Interviewer: How does a nanobody grip a surface that mixes exposed backbone, small greasy patches and charges of both signs? That is the problem posed by this aldo/keto reductase from Actinomycetes.

The target sequence is MDQDLTTTRTAEPVLGAMYFGTRADDALSFDLLDAFVDQGGRWIDTANCYAFWEDPSGVGGQSERVLGRWFAARPGMRERVRLATKVRHQPLVPHEWPSSAEGLSAEAIERGFAASLDRLGLDSVDLLWAHAEDRSVPLDETVAAFGELVADGRAGRLGASNHAAWRVEQARAIAREQGVEPWTAVQLRYSYVVPRPGVTLPEGGHVHAERDHSTTRARRASTCGRTRPC

The starting nanobody is QVQLVESGGGSVQAGGSLRLSCAASGVTDGIYIMGWFRQAPGKQREFVAAIYVESGKTYYADSVKGRFTITRDNAKNTMYLQMDSLKPEDTAVYYCNARALPDPLYTKSYWGQGTQVTVSS

Co-folded model of the target and the binder:
């Protein structure tokens, strides 16, 4: 059995940062992040498009910027956590999605991920997701571009979100043919920290990843994928 | 644990050549990429070159492409960086790097202590 094609089925909690910088200001976001790490949490999940649908600018980056400020305010924290982000869905024209989404050409991946690293103030991330398929781009171009990011150390591992299983297998076969890092993680259902108004952080600041037994797990997101990316 | 030891650094005039070596020892069976990074004073560390252990596929930063060649000797667990047509802007501390995959979600990086390369005009 090939370990390179595994689902993200860890019991380890993942803190979802989707609404940091939009529904949660810096003070609340930092409190949640600090509490998560203090309780032993390590994985933080964001995306370059988070959360354009909640911001008057109509473009993403708010979540990554909050995380960037947090890392700057907490010396040494980068080594205590593992960071995942995603590219594919950033609107190139404000408020226009999915029609202006960046996609997964080599140029789009390079530009979009460079912008993510800049917002985060980091040299690298631990896990980079292809946030959704881009069937307008030859898959070998997409695979090669992600492979370069692993080769030069900007990304640790690669994953696919919102891809058909056969597309993930095709991408892995292409990666093996190209001699580059195959995509090893697949988007899983997982719990987020979802702060309620007025609730203190200790009870709601901890997120557990749900077990993934293939495709049978229920999604937690409401209208994700229909009107906005997840 | 993996230990990485660089050697081969030194001073040369512009247009000269140097060959860096990086010997890996310890528990090396999980290493899937080896590479070189460099850091000039006051600058961030930057990627130079990498090689995938299994496939042998190589990558180079644009600034060194065509001048630097990365190779690996499987029998000696040693990686080399041949640096030709050196320029003053290549002056930096060069670090050997190895990356391992201990599980599906984590990558572990190992770093050498660095070797100085100085290119005078």

Designer: It has to match each patch with suitable chemistry. Every structure and every shift in binding here comes from computation, not measurement. Numbering runs sequentially along each chain, with no antibody scheme. Each candidate is compared with the template, meaning the best design so far.

Interviewer: The nanobody's R99, in CDR3, hydrogen-bonds to the backbone of the target's V150 and A151. What's the predicted binding verdict on R99N?

Designer: Unfavorable: much weaker binding, with no reliable docking arrangement. Arginine can offer several hydrogen-bond donors to backbone carbonyls, and asparagine is probably too short to reach them. R99 stays.

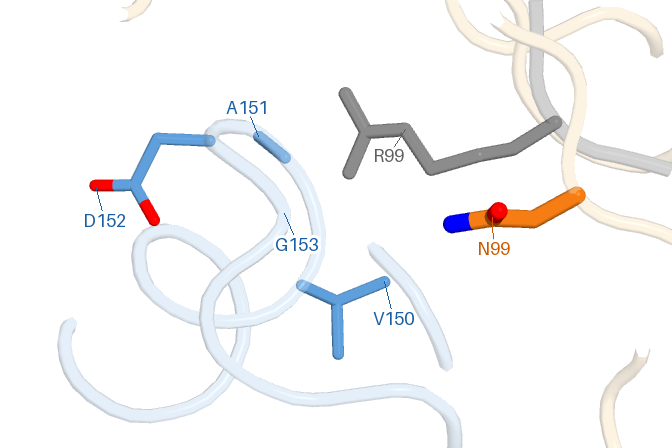
R99N beside target V150, A151, D152 and G153, with the old side chain gray, the new one orange and target residues blue. The close-ups each come from a single predicted structure, whose polar contacts are dashed; the discussion ignores those that don't recur across predictions.

Interviewer: In CDR1, Y32 rests against target V150 and hydrogen-bonds to the G156 backbone. Is predicted binding diminished in the Y32P variant?

Designer: No, it is essentially undiminished. Proline makes no lasting target contact, while CDR3 trades some contacts and its P104 meets target T184. The tyrosine seems dispensable, but with no gain the template stands.

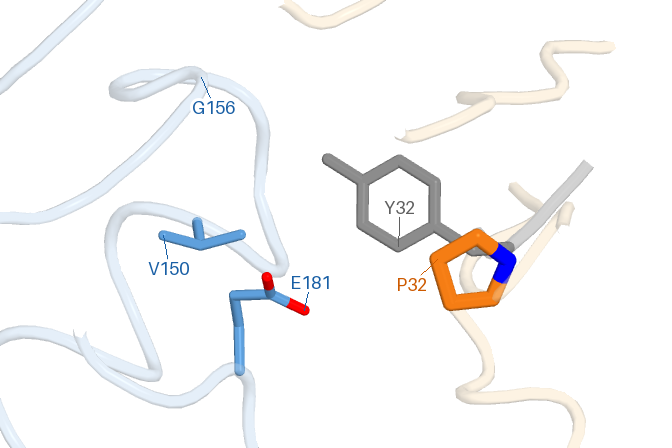
Y32P with target V150, G156 and E181.

Interviewer: L105 in CDR3 only grazes target W43 and R157. Predicted gain, loss or no change from L105K?

Designer: Loss. Lysine does lie against W43, but a positive charge near R157 may cost more than that contact returns. We keep leucine.

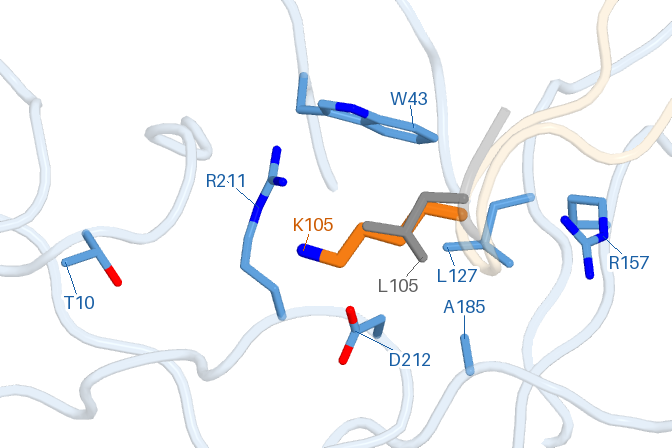
L105K among target residues including W43, L127, R157 and A185.

Interviewer: This candidate combines Y32N, P104E and L105Y. Besides the Y32 and L105 contacts we know, P104 touches target T6 and its backbone hydrogen-bonds to R157. Judge the variant: does predicted binding drop?

Designer: No, it climbs, and this becomes the template. N32 hydrogen-bonds to target E181, E104 sits against T184 with a backbone hydrogen bond, and Y105 contacts A185. The nanobody's Y106 also gains a backbone hydrogen bond to R157. The loop may be better seated, but no single change can claim the credit.

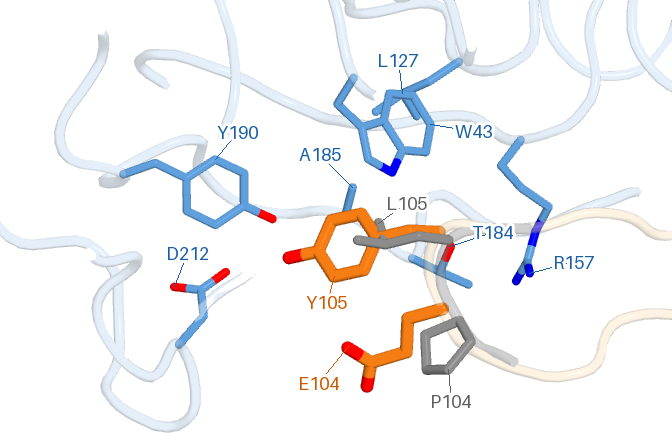
L105Y and P104E near target W43, R157, T184 and A185.

Interviewer: T107 in CDR3 touches target G156 and hydrogen-bonds to its backbone. What verdict do the predictions give on T107A?

Designer: Indifferent: no real change. Alanine gives up that bond but nestles against G156 and R157. Neighboring Y106 loses hydrogen bonds to target E12 and W43 and picks up D126. The threonine hydroxyl appears optional, though the template retains it.

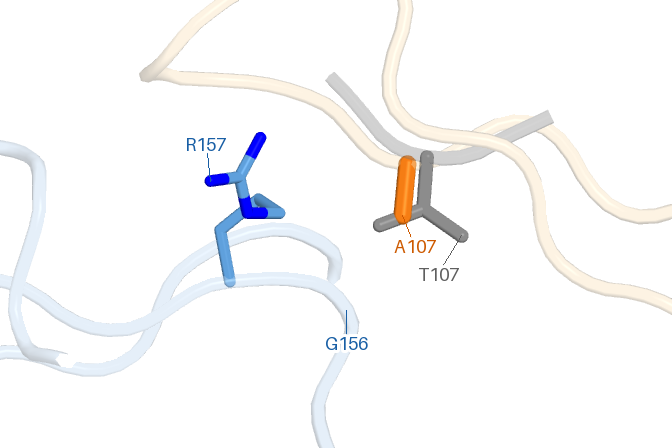
T107A with target G156 and R157.

Interviewer: Y59 in CDR2 lies across target E148 and A151. Does Y59W diminish the computed binding?

Designer: No, it stays about level. Tryptophan covers the same residues plus V180, while the nanobody's Y52 loses its hydrogen bond to the G147 backbone. Those effects may cancel. Y59 remains.

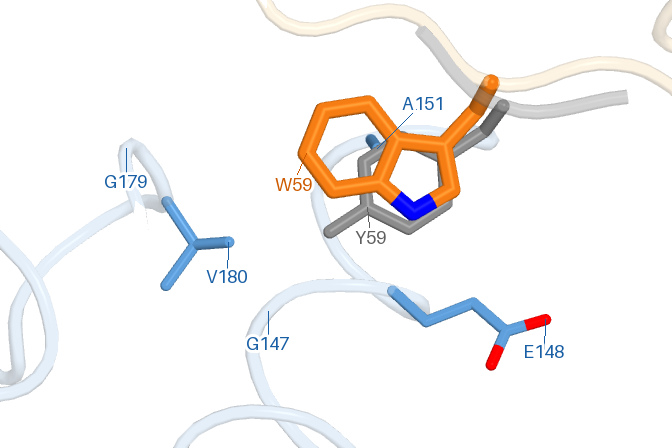
Y59W beside target G147, E148, A151 and V180.

Interviewer: P102 in CDR3 has no consistent contact with the target. Do the predictions show gain, loss or no change from P102E?

Designer: A large gain, so E102 joins the template. Yet it only brushes target R82. Y106 now meets D126 but loses its hydrogen bonds to E12, W43 and R157, while T107 gains contact with R157. These contacts don't explain so big an effect. Attraction to nearby arginines could help, as could freeing the loop from proline's constraint.

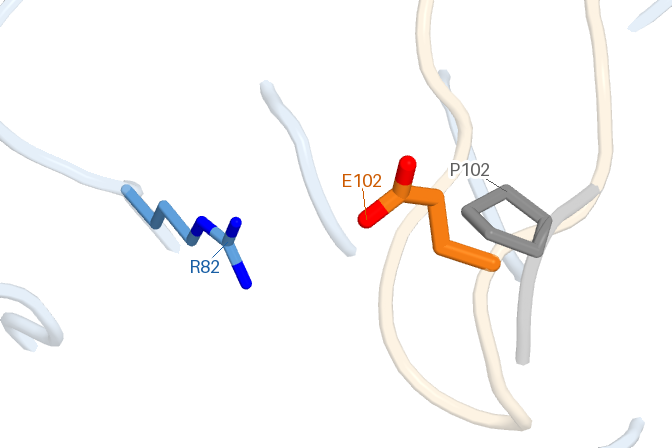
P102E with target R82.

Interviewer: K57 in CDR2 leans on target V180. Judge K57E: is binding expected to drop?

Designer: Yes, it drops sharply. Glutamate scarcely reaches Q178 and G179, the nanobody shifts, and E104 and Y105 lose their hold on target T184 and A185. Lysine's long hydrocarbon stem probably suits V180, and a negative charge may be unwelcome near target E148 and E181. K57 stays.

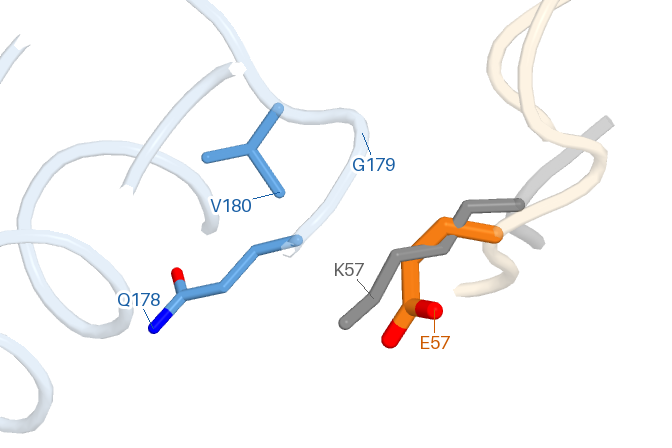
K57E beside target Q178, G179 and V180.

Interviewer: Now take R99Y, E104H and T107L together. R99 bonds to the V150 and A151 backbone, E104 holds T184 and by now forms a salt bridge with target R189, and T107 touches G156 and R157. What's the predicted verdict?

Designer: Unfavorable: far weaker binding, and no dependable pose from which to read contacts. Losing R99 is a plausible cause, given R99N, but the other changes could contribute. None is carried forward.

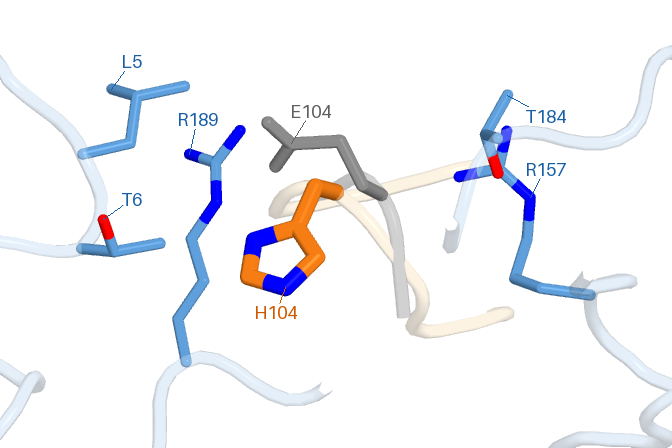
E104H, with the variant laid onto the template's pose, near target R157, T184 and R189.

Interviewer: I33 in CDR1 presses against target V150. Is modelled binding diminished with I33V?

Designer: No, it is enhanced, and V33 enters the template. Valine makes only glancing contact with V150 and A151, but the nanobody's A50 now reaches A151 and its Y52 reaches V150. Removing a methyl group may let CDR2 settle closer to that helix.

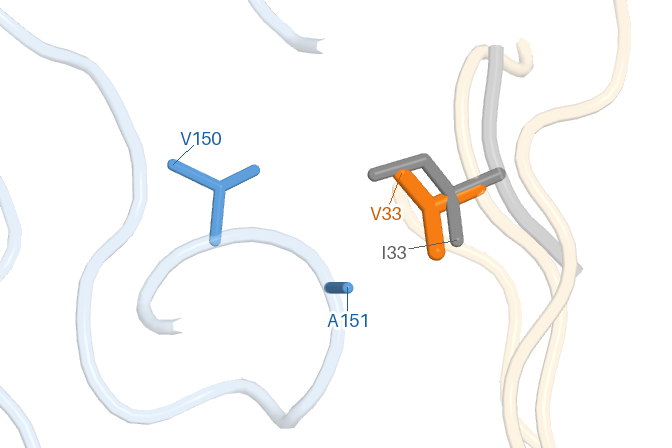
I33V with target V150 and A151.

Interviewer: Back to R99 and its hydrogen bonds to the V150 and A151 backbone. Predicted gain, loss or no change from R99F alone?

Designer: A heavy loss, with no trustworthy pose. Phenylalanine supplies bulk but no side-chain donors. Together with the asparagine result, that suggests this position needs both reach and hydrogen bonding, and perhaps positive charge. The template keeps arginine.

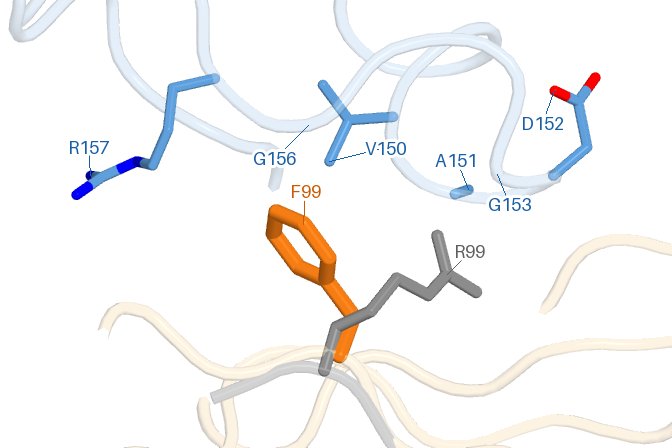
R99F, with the variant laid onto the template's pose, near target V150, A151, D152 and G153.

Interviewer: Consider Y59M, Y105V and Y106D together. Y59 contacts target E148 and A151. Y105 now spans W43, A185, R189 and Y190, and Y106 lies against W43, R82 and D126. Judge this candidate: does computed binding drop?

Designer: Yes, steeply, so the template stands. M59 keeps the same partners, but V105 reaches only W43 and L127. D106 still touches W43 and R82 and forms salt bridges with target R42 and R82, yet it sits close to the like charge of D126. T107 also loses its hydrogen bond to G156. Lost aromatic surface and repulsion may outweigh the new salt bridges, though the blame can't be divided among the changes.

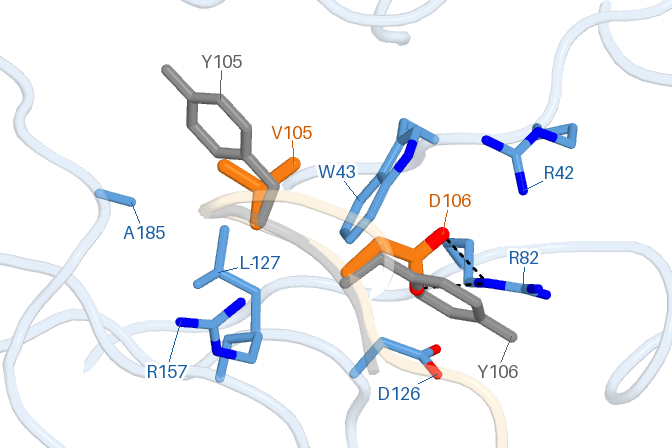
Y105V and Y106D among target residues including R42, W43, R82, D126 and L127.

Interviewer: L101 in CDR3 rests on target R157. What's the predicted binding verdict on L101I?

Designer: Indifferent: much the same binding. Isoleucine keeps the R157 contact, although T107 lets go of G156. Either branched hydrocarbon seems able to lie along the arginine side chain. Leucine stays.

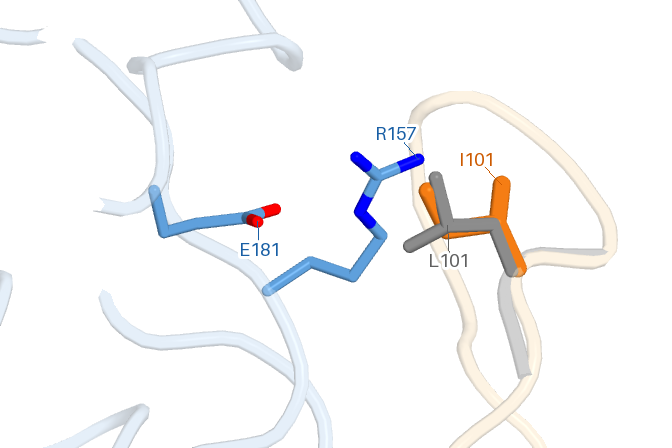
L101I with target R157 and E181.

Interviewer: E104 has its contact and backbone hydrogen bond with target T184, plus the R189 salt bridge. Is predicted binding diminished by the reversion E104P?

Designer: No, it is about the same. Proline preserves both T184 interactions, while the salt bridge goes and Y105 loses touch with target Y190. Backbone placement therefore seems to matter more here than charge, and the earlier combined gain may owe more to N32 or Y105. The template keeps E104.

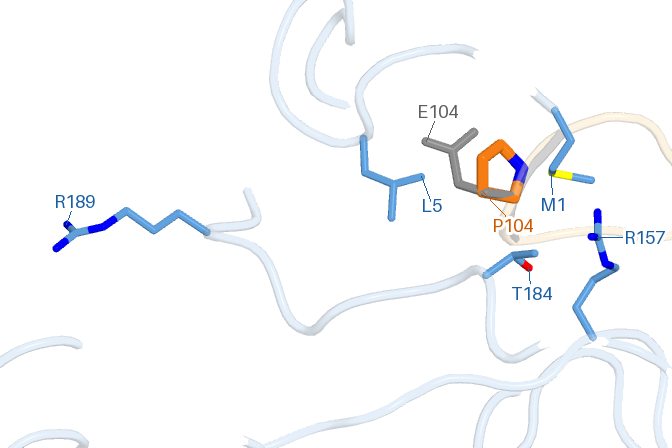
E104P near target R157, T184 and R189.

Interviewer: Which design comes out best overall?

Designer: The one carrying Y32N, I33V, P102E, P104E and L105Y. It is predicted to bind far better than the start, with a confidently modelled interface.

Its sequence is QVQLVESGGGSVQAGGSLRLSCAASGVTDGINVMGWFRQAPGKQREFVAAIYVESGKTYYADSVKGRFTITRDNAKNTMYLQMDSLKPEDTAVYYCNARALEDEYYTKSYWGQGTQVTVSS

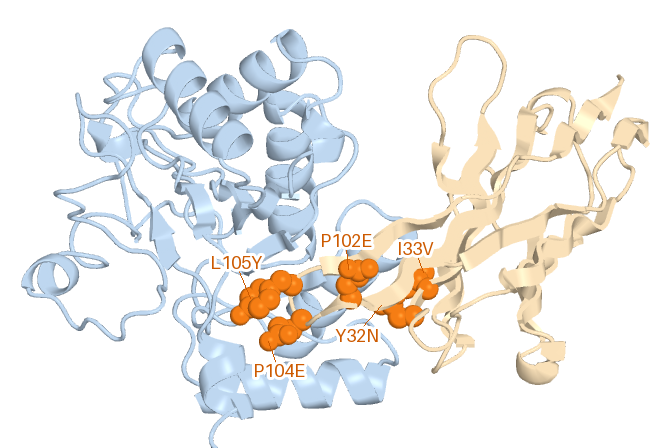
The whole final complex, with the target pale blue, the nanobody pale orange and side chains that differ from the start as orange spheres.

Interviewer: So what does this target want from a binder?

Designer: The predictions favor arginine at nanobody position 99, bonding to the backbone of target V150 and A151, and lysine at 57 against V180. Around that region they favor the smaller valine at 33 and accept either tyrosine or tryptophan at 59. Y52, F47 and N32 also make contacts, though their individual worth is untested.

In CDR3 they favor glutamate at 102, near target R82. The best design also has tyrosines at 105 and 106 covering W43 and its neighbors, although the support for those comes from combined changes. Positions 101, 104 and 107 tolerated the single substitutions tried.

The predictions argue against replacing R99, putting an acid at 57 or lysine at 105, and stripping the rings from 59, 105 and 106 together, even in exchange for new salt bridges.